Side-chain edits to a minibinder against a Cytophagales dihydrolipoamide dehydrogenase

A methionine on one of the target's strands offers a flexible, nonpolar surface in a site otherwise rich in threonine, asparagine and glutamine. The target is a protein from Cytophagales annotated as dihydrolipoamide dehydrogenase, and the binder has 68 residues. All structures and binding effects described here are computed, and none is measured.

Target sequence: MKRYSLLAASLLALLFTFQGCRGPEGVPGPEGPQGPPGAELLPVVFQVTSNFTAAGNYRTSYTFTNDFEVYDSDVVLVYLAYDVATVNGNETIIWRALPQVIPAGDGFFQYNYDYTQYDVEFFLDGNIDLSTLDNSWTQNQMFRVAILPAEALARKAAVDLNNYEEVVKAYGIDESKIKTVTAK

Starting binder sequence: MIPSYKFTLPDGRIIRIEREDPDDPDSFLRLYDEDGEELDNDERTIVMKRIKDENGEYFGPDLSELEQ

Structure prediction before any mutation:
């Protein structure tokens, strides 16, 4: 019967599925004929200066302005300006993705953040007495905040989000237009 | 009232630091070069990481200790 040839056809289909479907999925194709439905598919990036004090419980925040819309589905990424290094004769900012754990004394502290569609908060915590930290860790800390639509992240799943420079390149961020604000 | 502060980089360049709102000690700091042009964000970040007081302690947000 032709239906008992289904075992041979099933084996061939399995081989095709194995070779065709089991390979790594390629990078998601560009959305060629589908442009973004609105301006909200583009990243928003800005820089925040923060001073962490005992009076503020080592927490500061920034309320998003009405210059851009932030949605519940957006993802907020934060990078600390950790240090400056000279690379091939050029002074270069070393960006580190939050959370960033720092060894200190017999323990540690970290830079961390949380967010809503309305704000981002930056904070220090750890298992040490934070009042023992000198000003180099607590004062004039600078963060770069990237607000990415969830769809944009899904289209570029191969991007290492812990690598600030890779994110800038992948999302076409114009660093010359980044505004700097102060957290309170 | 002192409206601004000059900070001399190790290479001899002079950076002028001003509060956006001089009546608010927590207001944004604007940094300018000798030609009066505002620094971009990368250069601002680099300069702010290098600011130290006369004892080599990291600069805090209160510029009154650095004003001349």
């Amino acid at each position: 019967m032709k239906r008992y040839s289904l075992l041979a056809a099933s084996l061939l289909a399995l081989l095709f599925t194995f070779q065709g479907c089991r390979g790594p999925e390629g990078v998601p194709g560009p959305e060629g004929p589908q442009g973004p439905p609105g301006a909200e598919l583009l990243p928003v990036v800005f820089q925040v200066t923060s001073n962490f004090t005992a009076a503020g419980n080592y927490r500061t925040s920034y309320t998003f302005t009405n210059d851009f819309e932030v949605y519940d589905s957006d993802v907020v990424l934060v990078y600390l300006a950790y240090d400056v290094a000279t690379v091939n004769g050029n002074e270069t900012i070393i960006w580190r993705a939050l959370p960033q754990v720092i060894p200190a004394g017999d323990g540690f502290f970290q830079y961390n953040y949380d967010y809503t569609q309305y704000d981002v908060e930056f904070f220090l915590d750890g298992n040490i007495d934070l009042s023992t930290l000198d000003n180099s860790w607590t004062q004039n800390q600078m963060f770069r905040v990237a607000i990415l639509p969830a769809e944009a992240l899904a289209r570029k799943a191969a991007v290492d989000l812990n690598n600030y420079e890779e994110v800038v390149k992948a999302y076409g961020i114009d660093e010359s237009k980044i505004k700097t604000v102060t957290a309170k | 009232m002192i409206p601004s502060y000059k900070f001399t980089l190790p290479d001899g360049r002079i950076i002028r630091i001003e509060r956006e709102d001089p009546d608010d000690p927590d207001s944004f700091l604007r940094l300018y070069d000798e030609d009066g042009e505002e620094l971009d964000n990368d250069e601002r970040t680099i300069v702010m990481k290098r600011i130290k007081d006369e004892n080599g302690e990291y600069f805090g947000p209160d510029l009154s200790e650095l004003e001349q």

In the starting model, the binder's helix lies across the target's strands, with T45 and M48 against that methionine, M142. Binder D42 and R50 form salt bridges with target R144 and E91, respectively. Each round edits the parent, meaning the best design so far, and is judged against it.

Round 1 makes the binder edits N41→D and Y58→L. In the helix, N41 hydrogen-bonds to target T180 and the I178 backbone, while Y58, in a loop, rests on target N135, S136 and Q139. Against the target, the pair makes for a worse predicted binder. The variant cannot be placed reliably. Aspartate lacks asparagine's hydrogen-bond donor and leucine lacks the ring, so either could be responsible.

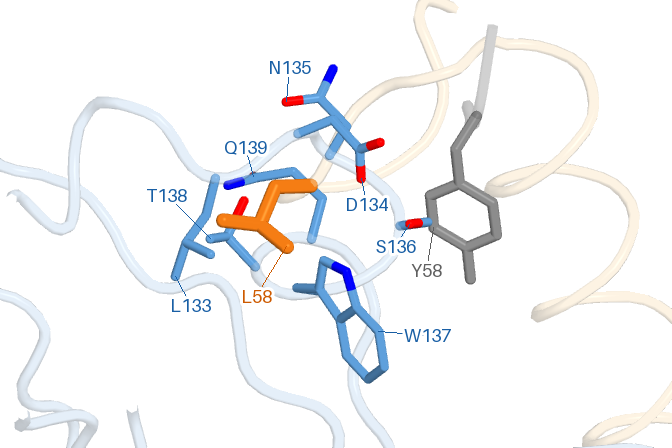
Y58→L is overlaid on the parent's pose near target N135, S136 and Q139, with the old side chain gray, the new one orange and target residues blue. Throughout, dashed lines are the polar contacts of just the one model drawn; the text counts only contacts that most of the models share.

Round 2 combines F28→M and I46→F. Binder F28 reaches from a loop to target T180, and I46 sits in the helix against target V84, E91 and I93. Predicted affinity after these edits stands below the parent's. No dependable binding mode emerges. A ring may be too bulky at position 46, though the ring lost at 28 could matter as much.

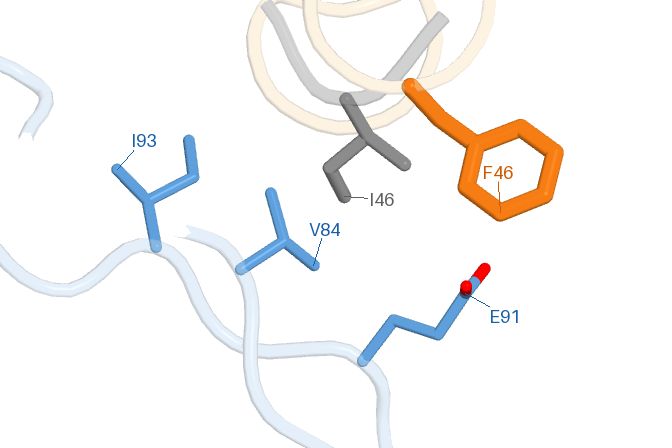
I46→F is overlaid on the parent's pose beside target V84, E91 and I93.

Round 3 applies Y58→D and P61→A to the binder loop where Y58 meets target N135, S136 and Q139, and P61 meets target N51 and Q139. By prediction, the pair is a loss for binding. The variant's placement is uncertain, perhaps because the loop gives up aromatic surface and proline's stiffness together.

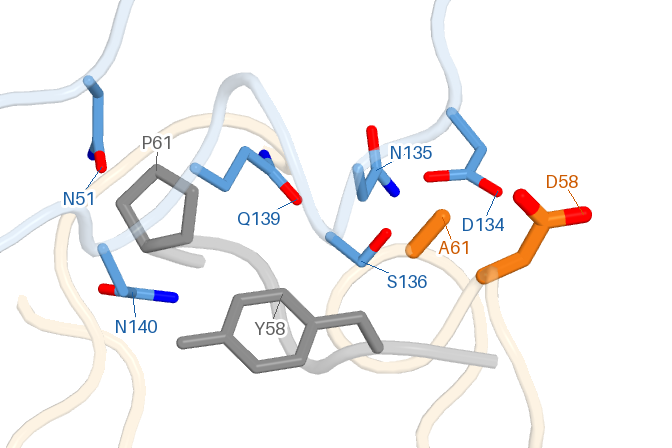
Y58→D and P61→A are shown with target N51, N135, S136 and Q139.

Round 4 introduces R30→Y and R44→E. Binder R30, on a strand, has no lasting target contact, and R44, in the helix, only grazes target T180. With these edits, predicted binding improves, and both are carried forward. The binder shifts, and E44 lies against target M142 while Y30 has no stable contact. Binder F28 leaves target T180 for T49, and binder D26 gains a backbone hydrogen bond to target N51 and a contact with T53. Removing positive charge may allow this seating, but neither edit is tested alone.

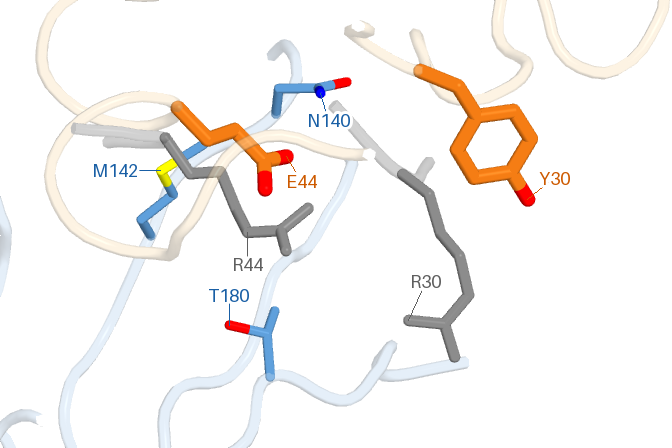
R44→E and R30→Y are shown with target N140, M142 and T180.

Round 5 tests M48→I in the binder's helix, where the methionine nestles against target N140 and M142. When this edit is applied, contact with the target is expected to weaken sharply. The model finds no convincing arrangement for the complex. Isoleucine is shorter and branches next to the backbone, so it probably cannot follow the surface as methionine does.

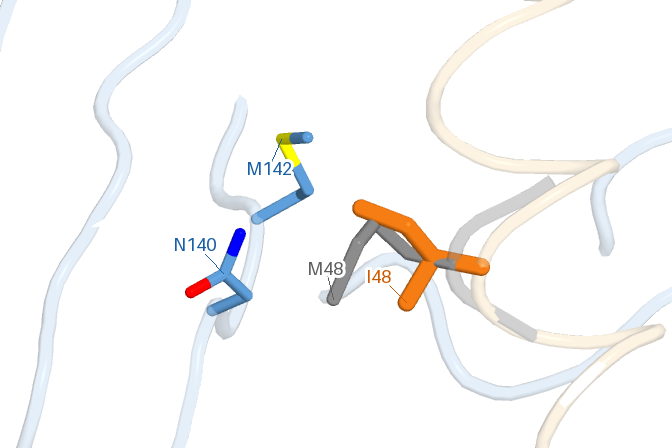
M48→I is shown with target N140 and M142.

Round 6 pairs F28→Y with D42→E. Binder F28 now lies against target T49, S50, N51 and T182, while D42, in the helix, touches target I93 and forms the salt bridge with R144. Against the target, the pair makes for a far worse predicted binder, with no reliable placement. Both edits look conservative, but an added hydroxyl could crowd the ring's site, and a longer acid could misalign the salt bridge.

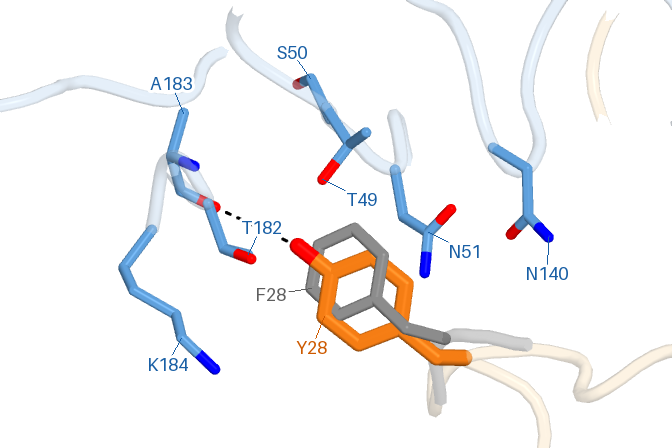
F28→Y is shown with target T49, S50, N51 and T182.

Round 7 makes T45→A. This threonine in the binder's helix hydrogen-bonds to target Q47 and touches I93 and M142. Computed affinity after the edit stands below the parent's. Alanine retains only the I93 contact. Threonine probably suits this mixed surface because it offers both a hydroxyl for the glutamine and a methyl for the nonpolar neighbors.

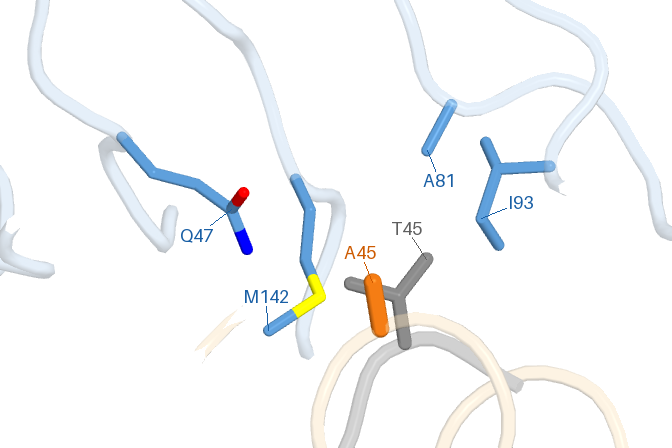
T45→A is shown with target Q47, A81, I93 and M142.

Round 8 takes F28→Y alone, at the binder ring that contacts target T49, S50, N51 and T182. The prediction is a large loss for binding, and the complex again has no trustworthy geometry. The hydroxyl is thus enough to do the damage, perhaps because it finds neither room nor a partner. The effect of D42→E in round 6 remains unknown.

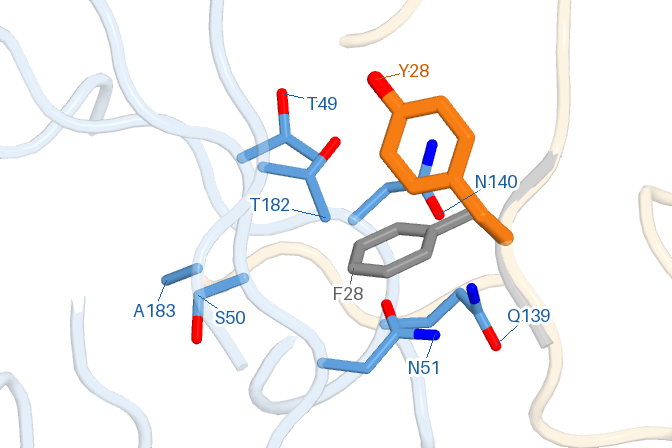
F28→Y is overlaid on the parent's pose near target T49, S50, N51 and T182.

Round 9 combines F28→L and F59→Q. Binder F28 has the same target neighbors, and F59, in another loop, only brushes target N135. With these edits, predicted binding weakens greatly, and no binding mode is well supported. Leucine may fail to cover the surface that the flat F28 ring covers, although the loss of the F59 ring may contribute.

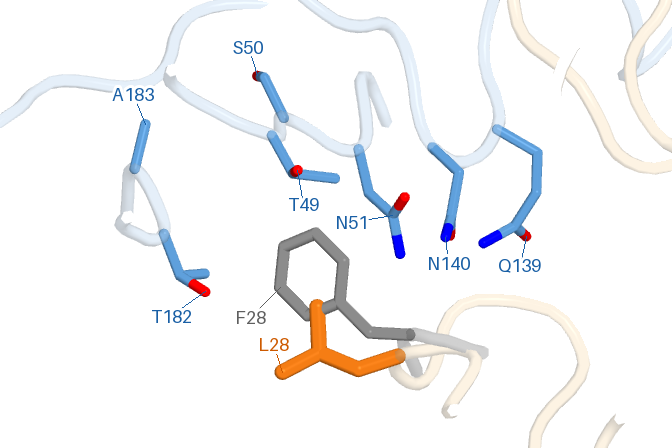
F28→L is overlaid on the parent's pose near target T49, S50, N51 and T182.

Round 10 tests N41→A. The asparagine in the binder's helix touches target Q47 and hydrogen-bonds to T180 and the I178 backbone. When the edit is applied, contact with the target is predicted to strengthen, and A41 joins the parent. Alanine fits against target Q47 and I178 without those hydrogen bonds. They may have barely repaid the cost of stripping water from the amide, whereas alanine is compact and favors a helix.

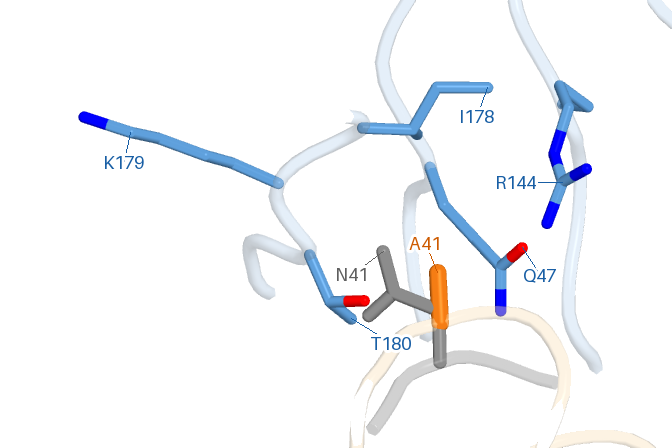
N41→A is shown with target Q47, I178 and T180.

Round 11 brings L29→T and K49→L. Binder L29, on a strand, makes a backbone hydrogen bond to target N140, and K49, in the helix, is modelled at the start against target V84 and A81, bonding to the latter's backbone. Against the target, the pair makes for a much worse predicted binder. Its position cannot be assigned with confidence. Leucine lacks lysine's polar tip, and threonine may disturb the strand's packing, but their effects are not separated.

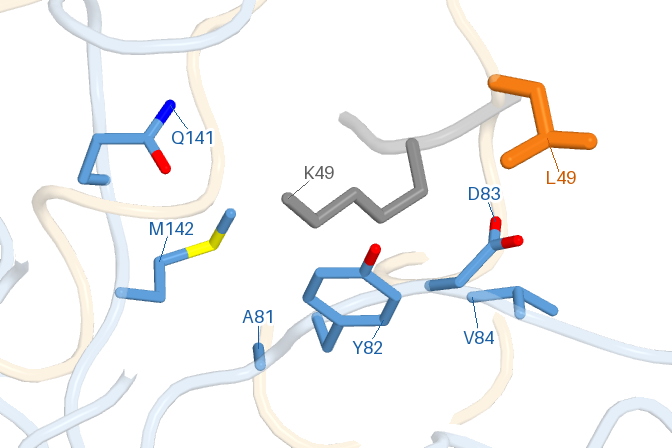
K49→L is overlaid on the parent's pose near target A81, D83 and V84.

Round 12 places I46→Y and M48→W in the binder's helix. I46 contacts target V84, E91 and I93, and M48 contacts target N140 and M142. Predicted affinity after these edits stands far below the parent's. Y46 loses target I93 and W48 loses target M142. Binder A41 gains a backbone bond to target Q47, but binder D26 and L29 lose their contacts with target T53 and N140, respectively. The rings seem too large to settle where the original side chains fit.

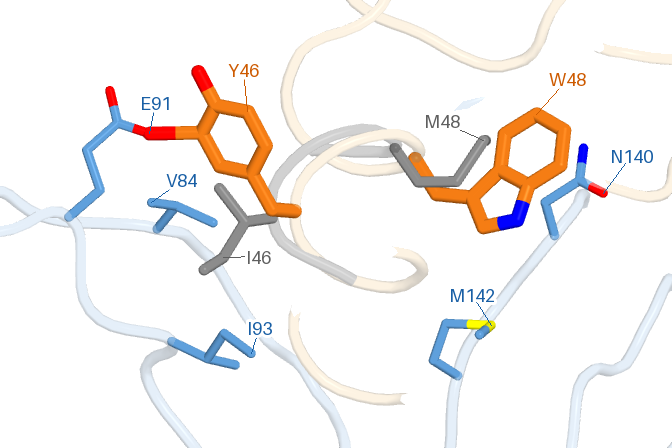
I46→Y and M48→W are shown with target V84, E91, I93, N140 and M142.

Round 13 makes L29→Q and K52→R. Binder L29 bonds through its backbone to target N140, and K52, in the helix, leans on target S136. In the model, the pair is a large loss for binding. The binder shifts, leaving Q29 hardly in reach of target N140 and R52 without a lasting partner. Binder Y58 gains a bond to the target's Q139 backbone, while binder D26 loses target T53. Leucine may help position the backbone at 29, though the arginine could also explain the result.

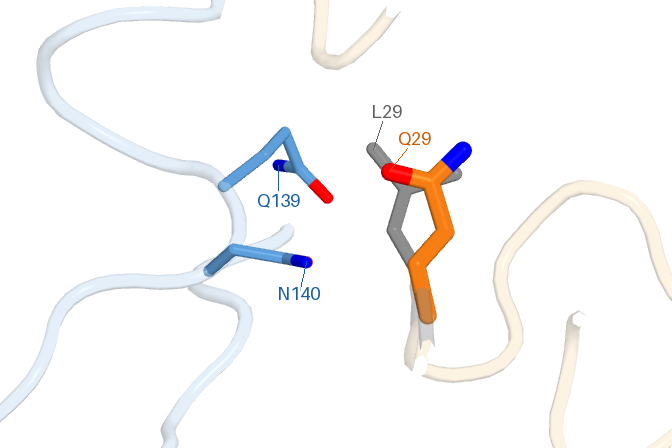
L29→Q is shown with target Q139 and N140.

Round 14 combines D26→S and L29→E. Binder D26, in a loop, touches target T53 and makes a backbone bond to N51, and binder L29 makes its backbone bond to target N140. With these edits, predicted binding weakens. S26 keeps the bond to target N51 but loses T53, and E29 only skims target N140. As in round 13, a polar residue at 29 accompanies loss of a backbone bond, suggesting an indirect role for the leucine side chain.

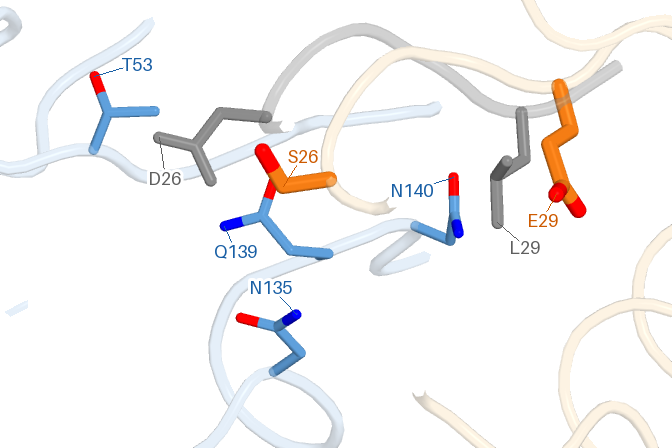
D26→S and L29→E are shown with target T53, Q139 and N140.

Round 15 introduces L9→M on a binder strand and N55→L in the helix, where neither original residue has a persistent target contact. When they are applied, contact with the target is expected to strengthen, and both are kept. M9 just reaches target E91, and L55 has no regular partner. Binder K52, however, gains hydrogen bonds to target Q141 and the backbones of S136 and N140. Leucine may steady the helix near K52, but neither edit can be credited individually.

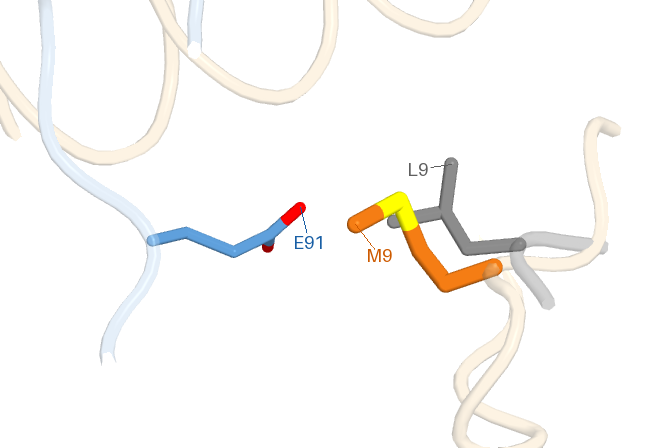
L9→M is shown with target E91.

Round 16 tests Y58→D alone, at a binder loop residue that by now has no stable target contact. Against the target, the edit makes for a better predicted binder and is carried forward. D58 has no stable contact either, but binder E20 gains a salt bridge to target K184, which binder F28 also now touches. Local contacts do not explain the gain. The same edit was part of a losing pair in round 3, when the tyrosine still touched the target and P61 changed too.

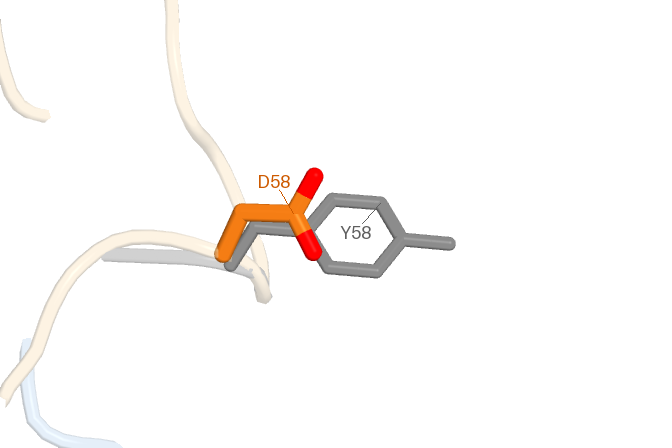
Y58→D is shown with no target residue close enough to draw.

Round 17 makes D26→H, at the binder loop residue that touches target T53 and bonds through its backbone to N51. Computed affinity after the edit stands far below the parent's. H26 keeps the bond to target N51 but loses T53. Binder L29 gains contact with target N140, yet binder E20 and F28 both lose target K184, and binder P25 loses its backbone bond to target Q139. Aspartate may shape this loop in a way that neither histidine nor serine reproduces.

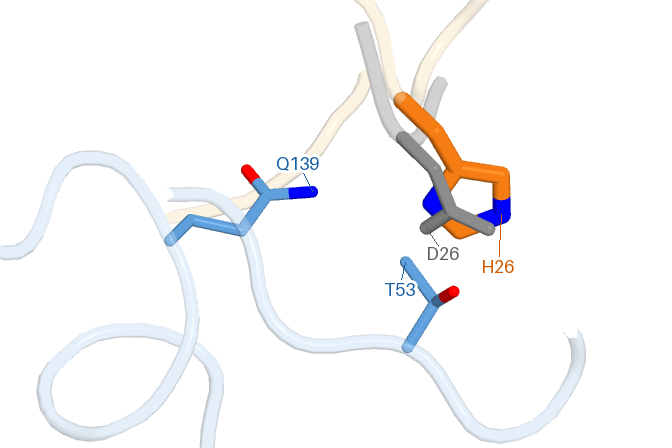
D26→H is shown with target T53 and Q139.

Round 18 tests P25→G, at the binder loop proline whose backbone bonds to target Q139. By prediction, the edit is a large loss for binding. The binder shifts and G25 has no lasting contact, while binder D26 loses target N51 and T53 and binder E20 loses target K184. New hydrogen bonds from binder K49 to the target's A81 backbone and from binder R50 to target T86 do not compensate. Glycine probably loosens a loop that proline holds in shape.

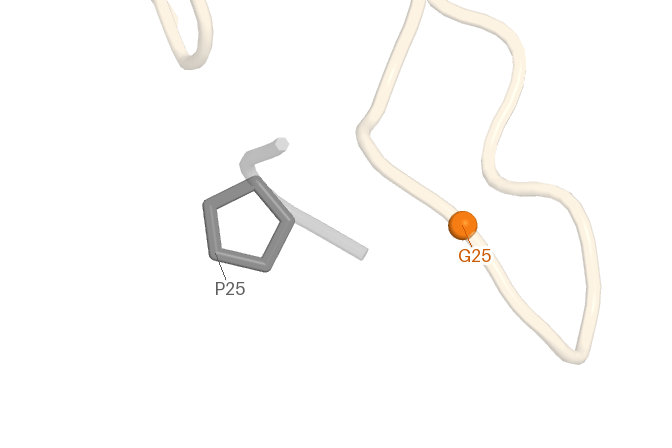
P25→G is shown with the old binder overlaid on the new pose and no target residue close enough to draw.

The best design overall is that of round 16, carrying L9→M, R30→Y, N41→A, R44→E, N55→L and Y58→D. It is predicted to bind far better than the starting design, with a confidently modelled interface.

Final binder sequence: MIPSYKFTMPDGRIIRIEREDPDDPDSFLYLYDEDGEELDADEETIVMKRIKDELGEDFGPDLSELEQ

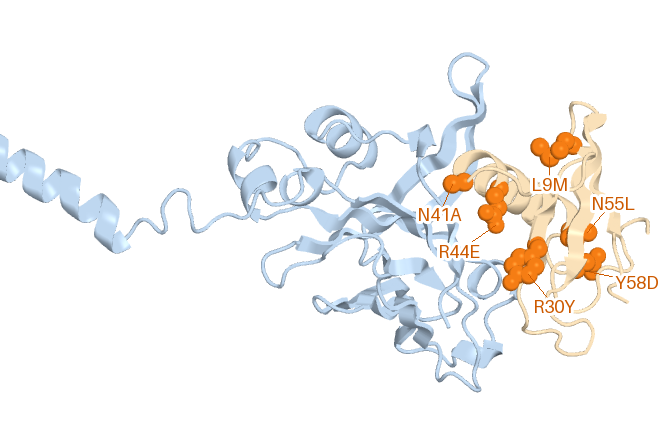
The whole final complex shows the target in pale blue, the binder in pale orange and side chains that differ from the start as orange spheres.

Against this target, the predictions favor a closely fitted helix beside a well-shaped loop. In the binder's helix, they favor alanine at 41 against target Q47 and I178, threonine at 45 for target Q47, I93 and M142, and unbranched methionine at 48 against target N140 and M142. Isoleucine at 46 covers target V84 and I93, although its replacements are tested only in pairs. Around this core, binder D42, K49 and R50 pair with target R144, D83 and E91, respectively. Binder E44 reaches target M142 and T180, and binder K52 bonds to target Q141 and the nearby backbone. These charged residues are supported mainly by their modelled contacts.

In the binder's loop and the adjoining strand, the predictions favor proline at 25, aspartate at 26, phenylalanine at 28 and, less certainly, leucine at 29. This stretch presents its backbone to target N51, Q139 and N140 and sets the ring against target T49, S50, N51, T182 and K184, with binder E20 also pairing with K184. The clearest edits to avoid are glycine at 25, histidine at 26, tyrosine at 28, alanine at 45 and isoleucine at 48. Paired edits also argue against aromatic bulk at 46 and 48 and polar residues at 29.